# Fitting an antibody to a charged face of a Bradyrhizobium DUF4242 protein

The site on this DUF4242 domain-containing protein from Bradyrhizobium sets basic and acidic side chains close together, beside a strand of aromatic and aliphatic residues. Charged groups give up favorable contact with water when they are covered, so an antibody Fv has to offer them partners while also fitting the nonpolar surface nearby. All structures and binding outcomes here come from computed predictions, and none is measured.

Target sequence (possibly one domain of the protein): MPKKNCLIVHAAGRQLDLLRGEASRIARANKVDWWIDRADVGTLFCFEDANAADAFARTCDNFGVRCQDG

Starting Fv: VH: EVQLVESGGGLVKPGGSLRLSCAASGYSVNDYITHWVRQAPGKGLEWIGYINAKIDSIHYNEKFKTRFTISVDKAKNSAYLQMNSLRAEDTAVYYCTRRDEDTGAFAYWGQGTLVTVSS VL: DIQMTQSPSSLSASVGDRVTITCRASEDILDFLAWYQQKPGKVPKLLIYDASNLYTGVPSRFSGTGSGTDYTLTISSLQPEDVATYFCQQYISRTLTFGQGTKLEIK

Backbone model:
Amino acid sequence: MPKKNCLIVHAAGRQLDLLRGEASRIARANKVDWWIDRADVGTLFCFEDANAADAFARTCDNFGVRCQDG
Amino acid sequence: EVQLVESGGGLVKPGGSLRLSCAASGYSVNDYITHWVRQAPGKGLEWIGYINAKIDSIHYNEKFKTRFTISVDKAKNSAYLQMNSLRAEDTAVYYCTRRDEDTGAFAYWGQGTLVTVSS
Amino acid sequence: DIQMTQSPSSLSASVGDRVTITCRASEDILDFLAWYQQKPGKVPKLLIYDASNLYTGVPSRFSGTGSGTDYTLTISSLQPEDVATYFCQQYISRTLTFGQGTKLEIK
């Protein structure tokens, strides 16, 4: 089953580090938890609510990083 | 000034119940997730779970989820840990704690409250 | 759940010694690793976050290194007030876990 409020992020190295920082900032602004989960390919970024996940998806788009619903 | 104060610990027999309180000051429990962590005497730290009062979301360590319940009273700016069917291995100091908003790590801890489960 | 394993379980060292404590995660935790100090009878105190960042007010003799599954806390010159139990903790997963602790004593 797809994981709710999670995005598979196709990034590595510095790009992944920057997205970690952005995920933390977004979760803090929305006052929700966030965490990393396992994915077969890429890295799964998960948020406690949909608003934070949607904001993170927009951040990925702004960074030119491929992400998709997990 | 951010402060957390636990209370409600004491001596209880196996099979009994206790409710612990975590009174927060210097911030609203609606704005920051409240976590519970315990430490058996001379042992390590064990994460129990959290409550996000803003969105009514609770997440438990699977080990505790059938016996322990976390709740919040926003009016009293407090969180609670209801512990049921207590066992000797539940003897521990129980802490409430909160993440630091900049680091994401546990920077704010209460003083702890001791729960002793003994015949 | 992500298991966190510390080494050693305990150690004794002399004032001025360089001390290292290791923490191994059962899977990659992407530097989401904190170190805590707990002095006898006291509550845990945050030392290091994100594997290598010193929390405010923590003495510079403390440092953290590592990546992936292997992380190290170093005290460059041991002081008497560093007698404590040290814990690592991952916060990459929604379910948080701590290492079992390392008890540090002065010879």

Numbering runs sequentially along each chain and follows no antibody convention. In the starting model, the heavy chain faces the target's helical Arg28 and loop residues Lys31, Asp33 and Glu48. The light chain meets helical Arg20 and the strand from Trp34 to Ile36, and also reaches Glu48. Each mutant is built on and compared with the incumbent, the best design so far.

## Heavy-chain Asn52Ser

Replacing heavy-chain Asn52 with serine gives a mutant predicted to bind far worse. In CDR-H2, the asparagine hydrogen bonds to the backbone of target Lys31 and to target Glu48, against which it also rests. The mutant has no reliable modelled pose, so its contacts are unknown. Serine is probably too short to link the two target loops as the amide does. The starting design remains the incumbent.

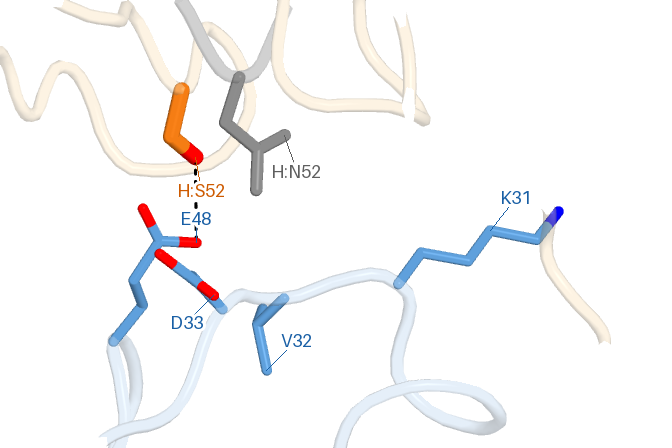
Heavy-chain Asn52Ser, with the old side chain in gray, the new one in orange, and target Lys31, Val32, Asp33 and Glu48 in blue. In every panel, a dashed line is a polar contact in that particular model; a bond that most other predictions lack is treated as absent in the text.

## Heavy-chain Glu101Asp

With heavy-chain Glu101Asp, in CDR-H3, the design comes out ahead in the prediction. Both residues lie against target Arg28 and hydrogen bond to it through their own backbone, so the contacts do not explain the gain. Aspartate keeps the charge on a shorter, less flexible side chain, which may be easier to hold beside the arginine. This mutant becomes the incumbent.

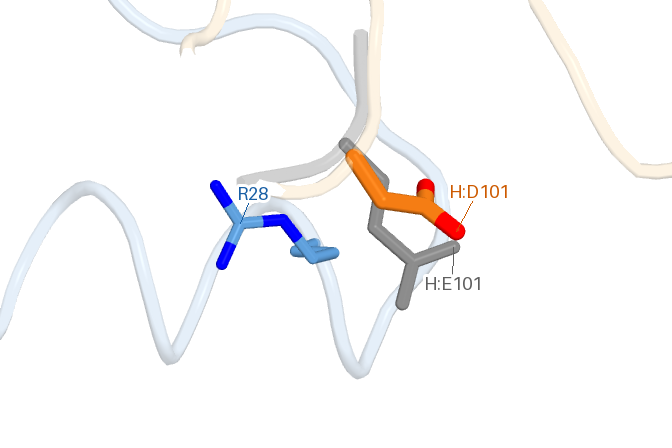
Heavy-chain Glu101Asp beside target Arg28.

## Heavy-chain Asp31Gln and Asp101Gln

Making heavy-chain Asp31 and Asp101 both glutamine puts the mutant behind in the prediction. Asp31, in CDR-H1, forms a salt bridge with target Lys31, whereas glutamine only grazes that lysine. Gln101 retains the backbone hydrogen bond to target Arg28 but loses the packing. Removing negative charge from a basic patch is a plausible cause, though the cost cannot be divided between the changes. Both aspartates stay.

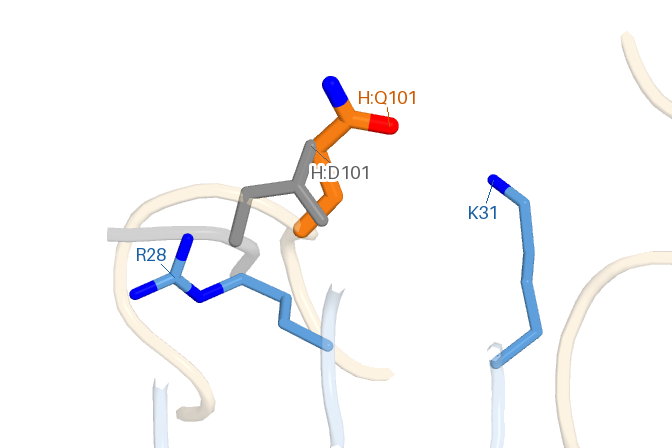
Heavy-chain Asp101Gln with target Arg28 and Lys31.

## Heavy-chain Lys54Tyr and light-chain Tyr91Arg

The pairing of heavy-chain Lys54Tyr with light-chain Tyr91Arg is predicted to bind better. In CDR-H2, Tyr54 gives up the lysine's hydrogen bond to the backbone of target Asn30 but still lies against target Lys31. A neutral ring may suit that positive neighbor better than another lysine does. Light-chain position 91, in CDR-L3, has no persistent target contact before or after.

Contacts also shift around target Arg28. Heavy-chain Asp101 trades its backbone hydrogen bond for a salt bridge, heavy-chain Tyr32 settles against the arginine, and heavy-chain Asp31 gains a backbone hydrogen bond to it while losing its packing on target Lys31. Neither change can take the credit alone, and both enter the incumbent.

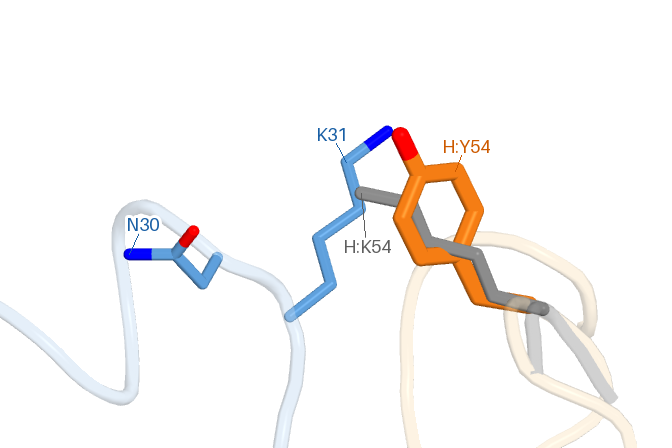
Heavy-chain Lys54Tyr with target Asn30 and Lys31.

## Heavy-chain Asn30Ser and Tyr50Phe, light-chain Leu30Ile

Combining heavy-chain Asn30Ser and Tyr50Phe with light-chain Leu30Ile leaves the mutant far behind in the prediction, and its placement on the target is uncertain. In the incumbent, heavy-chain Asn30 only brushes target Lys31, and the backbone of light-chain Leu30 hydrogen bonds to target Arg20. Tyr50, in CDR-H2, packs against and hydrogen bonds to target Asp33 and Glu48. Phenylalanine lacks the hydroxyl for those bonds, making it the likeliest suspect, although the effect is not isolated. None of the changes is kept.

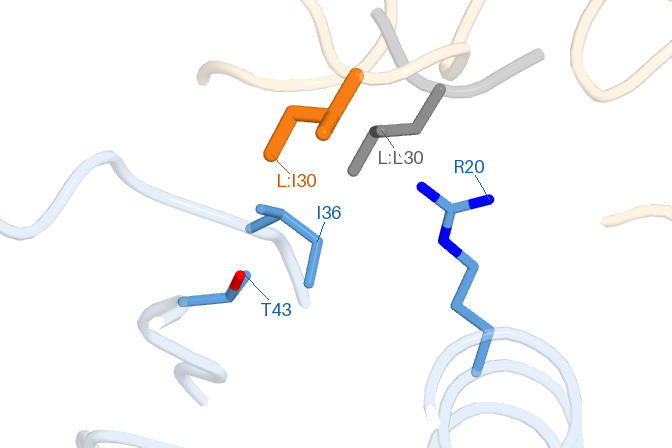
Light-chain Leu30Ile with target Arg20, Ile36 and Thr43.

## Heavy-chain Asp31Glu and Tyr50Lys

Heavy-chain Asp31Glu together with Tyr50Lys is predicted to bind far worse. Lys50 forms salt bridges with target Asp33 and Glu48, and heavy-chain Arg99 gains one with Asp33. However, the tyrosine's packing disappears, and heavy-chain Asn52 and Ser57 lose their packing and hydrogen bond, respectively, with Glu48. Glu31 loses the aspartate's bonds to target Arg28 and Lys31, and heavy-chain Tyr32 no longer rests on Arg28. New charge pairs apparently cannot repay the loss of this fitted network. The incumbent stands.

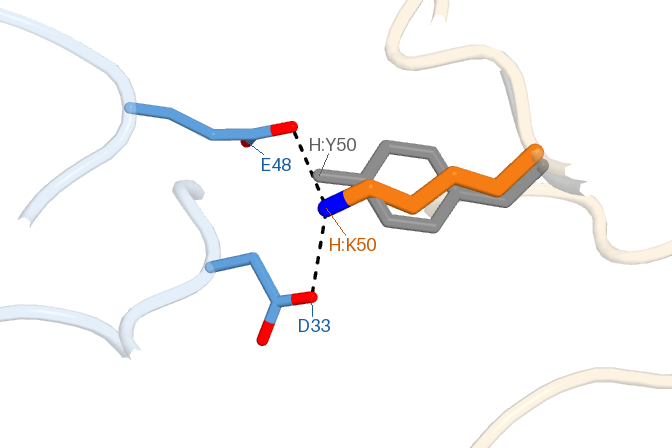
Heavy-chain Tyr50Lys with target Asp33 and Glu48.

## Light-chain Ser93Leu

On its own, light-chain Ser93Leu comes out behind in the prediction. The CDR-L3 serine makes only glancing contact with target Trp35 and Ile36. Leucine does the same and also brushes target Asp37, adding nonpolar bulk without finding a surface to cover. These faint contacts leave the loss largely unexplained. Serine stays.

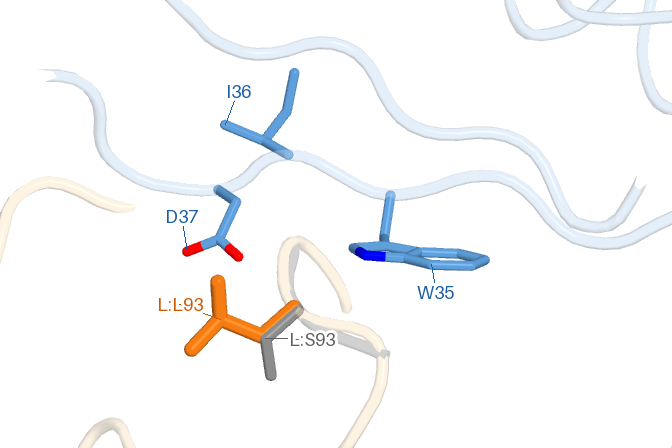
Light-chain Ser93Leu with target Trp35, Ile36 and Asp37.

## Heavy-chain Ser57Glu and Asp101Glu

A mutant with heavy-chain Ser57Glu and Asp101Glu is predicted to bind far worse. Ser57, in CDR-H2, sits against target Glu48 and hydrogen bonds to it. Glutamate keeps only marginal contact, as might be expected when two carboxylates meet. Glu101 still packs against target Arg28 but loses the salt bridge, in keeping with the earlier preference for aspartate. Both changes may contribute, and both are dropped.

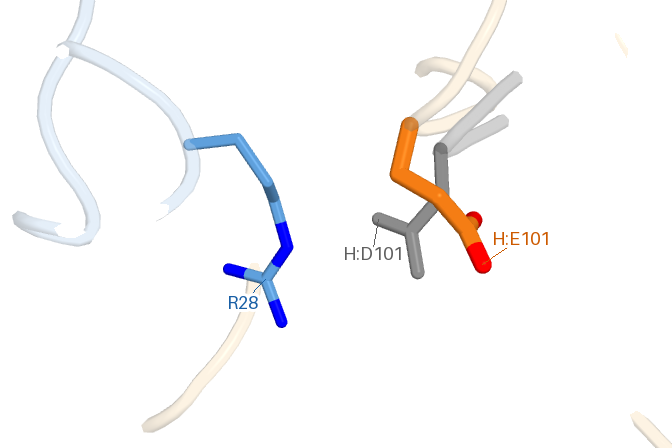
Heavy-chain Asp101Glu beside target Arg28.

## Heavy-chain Tyr32Asp and light-chain Leu30Arg

Heavy-chain Tyr32Asp with light-chain Leu30Arg falls far behind in the prediction. Tyr32, in CDR-H1, packs against and hydrogen bonds to target Arg28, while aspartate makes no lasting contact despite its complementary charge. Heavy-chain Asp31 also loses its backbone bond to Arg28, and Asp101 its packing there. In CDR-L1, Arg30 lies against target Arg20 without the former backbone hydrogen bond, bringing like charges together. Either disturbance could be costly, and the incumbent is unchanged.

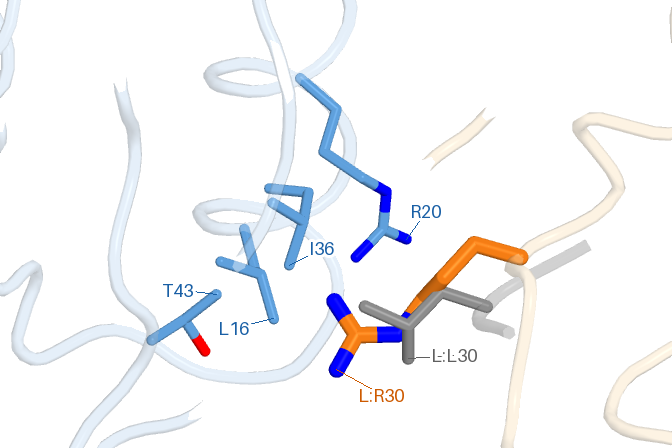
Light-chain Leu30Arg with target Leu16, Arg20, Ile36 and Thr43.

## Heavy-chain Asn30Lys, Asn52Tyr and Ile55Thr

With heavy-chain Asn30Lys, Asn52Tyr and Ile55Thr, the Fv is predicted to bind far worse, and no dependable pose emerges. Lysine would add positive charge near target Lys31, and threonine would shrink the nonpolar surface that Ile55 presents to target Val32 and Glu48. Tyrosine replaces the amide linking the target's Lys31 backbone and Glu48. Taken with the serine mutant, this suggests that position 52 needs asparagine's size and bonding pattern, though the other changes cloud the comparison. All are discarded.

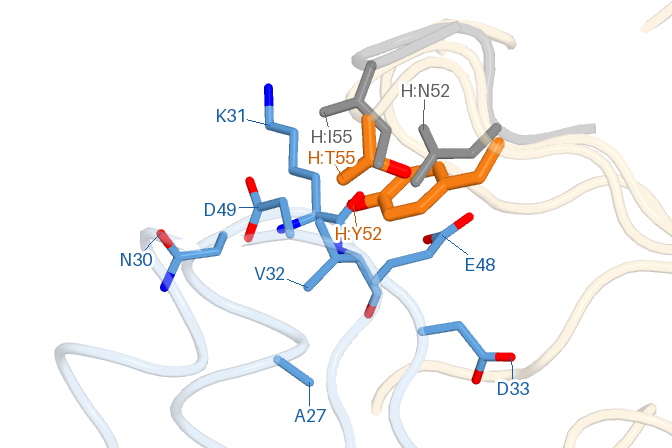
Heavy-chain Asn52Tyr and Ile55Thr, laid onto the earlier design's pose, near target Lys31, Val32, Asp33 and Glu48.

## Heavy-chain Asp101Trp, light-chain Ile92Tyr and Ser93Phe

Introducing heavy-chain Asp101Trp with light-chain Ile92Tyr and Ser93Phe puts the mutant far behind in the prediction. Trp101 spreads over target Arg28, Lys31 and Val32, and Phe93 reaches target Asp37 and Arg38. Tyr92 preserves the isoleucine's packing and backbone-to-backbone hydrogen bond with target Ile36.

The salt bridge from position 101 is lost, as are the heavy-chain Asp31 backbone bond and Tyr32 packing at Arg28. Heavy-chain Asp102 and Arg99 gain salt bridges with target Arg28 and Asp33, respectively. Broader aromatic coverage seems a poor exchange on this largely charged surface, and the incumbent holds.

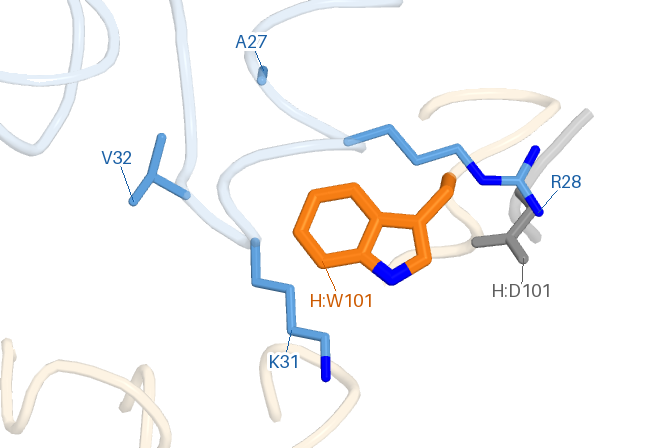
Heavy-chain Asp101Trp with target Ala27, Arg28, Lys31 and Val32.

## Heavy-chain Asn30Tyr and Ser57Arg

Heavy-chain Asn30Tyr plus Ser57Arg is predicted to bind far worse. Tyr30 loses the asparagine's faint contact with target Lys31. Arg57 might seem a natural partner for target Glu48, but it loses the serine's contacts there and ends up near the positive target Lys4. Since mutants with either charge at position 57 fare badly, a small hydrogen-bond donor probably fits best, though neither substitution is tested alone. Asn30 and Ser57 remain.

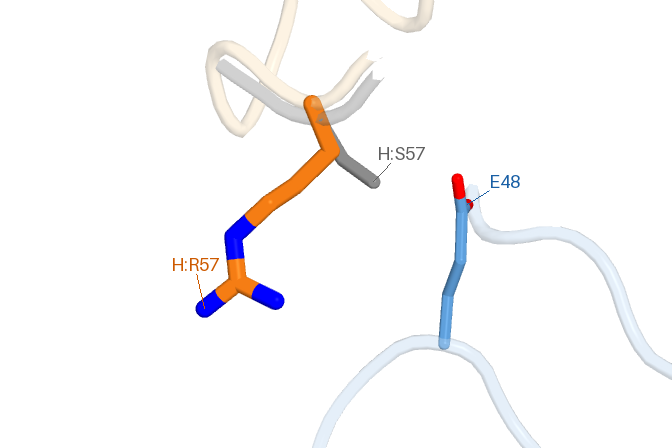
Heavy-chain Ser57Arg with target Glu48.

## Heavy-chain Asp101Glu, light-chain Glu27Gln and Ser93Val

The combination of heavy-chain Asp101Glu with light-chain Glu27Gln and Ser93Val comes out far behind in the prediction. Glu101 stays against target Arg28 but swaps the salt bridge for a backbone hydrogen bond, while heavy-chain Asp31 loses its backbone bond and Tyr32 its packing there. In CDR-L1, neutral Gln27 cannot keep the salt bridge to target Arg38. Val93, like serine, only skims target Trp35 and Ile36. The lost charge pairs are the likely cost, and nothing is carried forward.

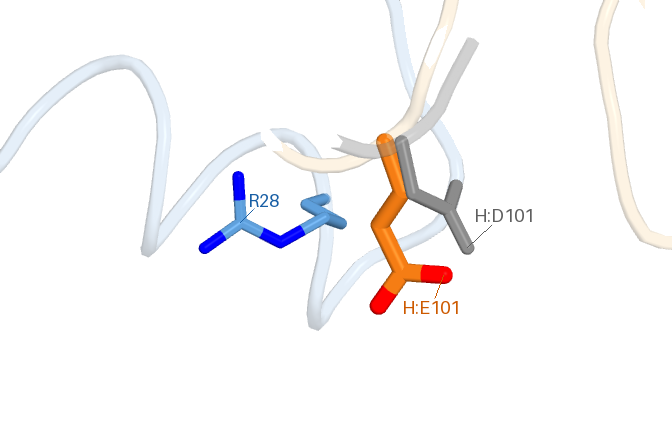
Heavy-chain Asp101Glu next to target Arg28.

## Light-chain Arg94Phe

The single change light-chain Arg94Phe is predicted to bind far worse. This CDR-L3 arginine lies against target Trp35 and forms a salt bridge with target Glu48. Phenylalanine keeps only the Trp35 contact, and heavy-chain His59 picks up a hydrogen bond to Glu48. That bond apparently cannot substitute for a positive charge beside the covered carboxylate. Arginine stays.

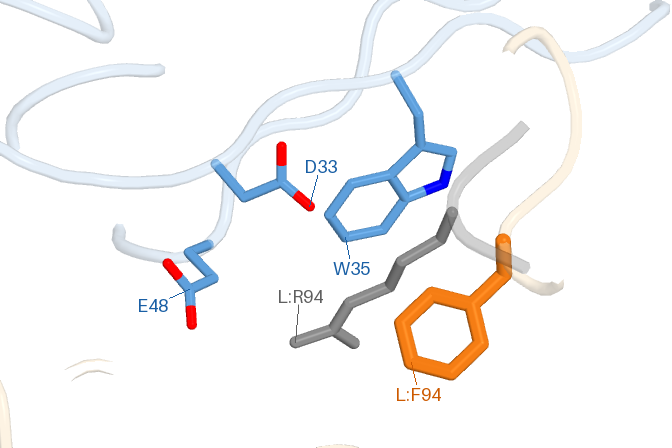
Light-chain Arg94Phe with target Asp33, Trp35 and Glu48.

## Heavy-chain Arg99Lys, light-chain Leu30Met and Phe32Leu

Heavy-chain Arg99Lys with light-chain Leu30Met and Phe32Leu comes out ahead in the prediction. Position 99, in CDR-H3, has only slight contact with target Asp33 either way. In CDR-L1, Met30 loses the backbone hydrogen bond to target Arg20 but packs against target Leu16, Arg20, Ile36 and Thr43. The smaller Leu32 keeps Arg20 and releases target Trp34 and Ile36. Light-chain Arg91 now rests on Trp34 and hydrogen bonds to its backbone.

Removing the phenyl ring may make room for both the flexible methionine and Arg91, but no change is isolated. All three are kept.

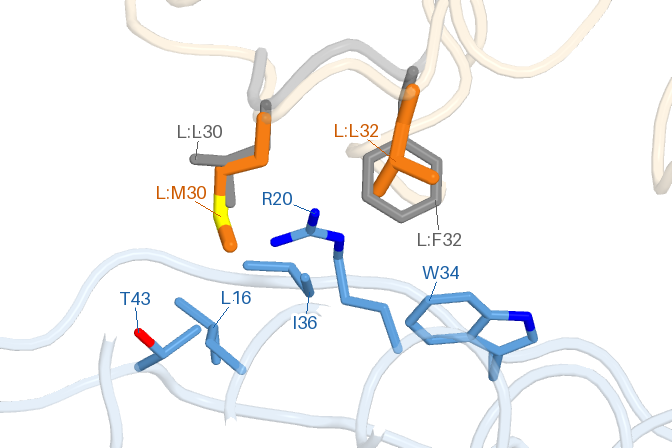
Light-chain Leu30Met and Phe32Leu with target Leu16, Arg20, Trp34, Ile36 and Thr43.

## The resulting Fv

This last incumbent is the best design overall. It has a confidently modelled interface and is predicted to bind far better than the start. It carries heavy-chain Lys54Tyr, Arg99Lys and Glu101Asp, and light-chain Leu30Met, Phe32Leu and Tyr91Arg. In its model, Arg91 also forms a salt bridge with target Asp33, while Asp101 meets target Arg28 through packing alone.

Final sequence: VH: EVQLVESGGGLVKPGGSLRLSCAASGYSVNDYITHWVRQAPGKGLEWIGYINAYIDSIHYNEKFKTRFTISVDKAKNSAYLQMNSLRAEDTAVYYCTRKDDDTGAFAYWGQGTLVTVSS VL: DIQMTQSPSSLSASVGDRVTITCRASEDIMDLLAWYQQKPGKVPKLLIYDASNLYTGVPSRFSGTGSGTDYTLTISSLQPEDVATYFCQQRISRTLTFGQGTKLEIK

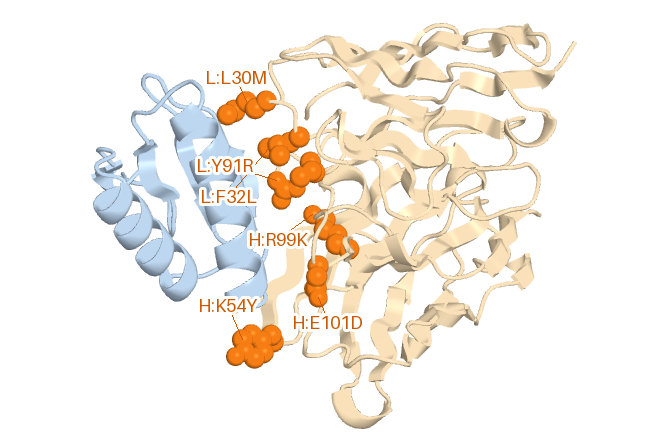
The whole final complex, with the target in pale blue, the binder in pale orange, and side chains that differ from the start as orange spheres.

## What this target wants

The predictions favor a closely fitted polar network around target Asp33 and Glu48. Heavy-chain Tyr50, Asn52 and Ser57 supply neutral hydrogen-bond donors, heavy-chain Ile55 adds nonpolar cover, and light-chain Arg94 and Arg91 supply positive charge. Single changes give the firmest support for Asn52 and Arg94.

For target Arg28 and Lys31, they favor short acids at heavy-chain 101 and 31, with tyrosine at heavy-chain 54, and light-chain Glu27 pairs with target Arg38. Along the target's strand and the neighboring helix, the favored design has flexible aliphatic residues at light-chain 30 and 32, a backbone bond from light-chain Ile92 to target Ile36, and a small serine at light-chain 93.

The predictions argue against placing like charges together, removing partners of target Glu48, and adding bulk at light-chain 93. Opposite charge alone is not enough, since mutants that put charged residues in place of heavy-chain Tyr32, Tyr50 or Ser57 are all predicted to bind far worse, although each carries another change.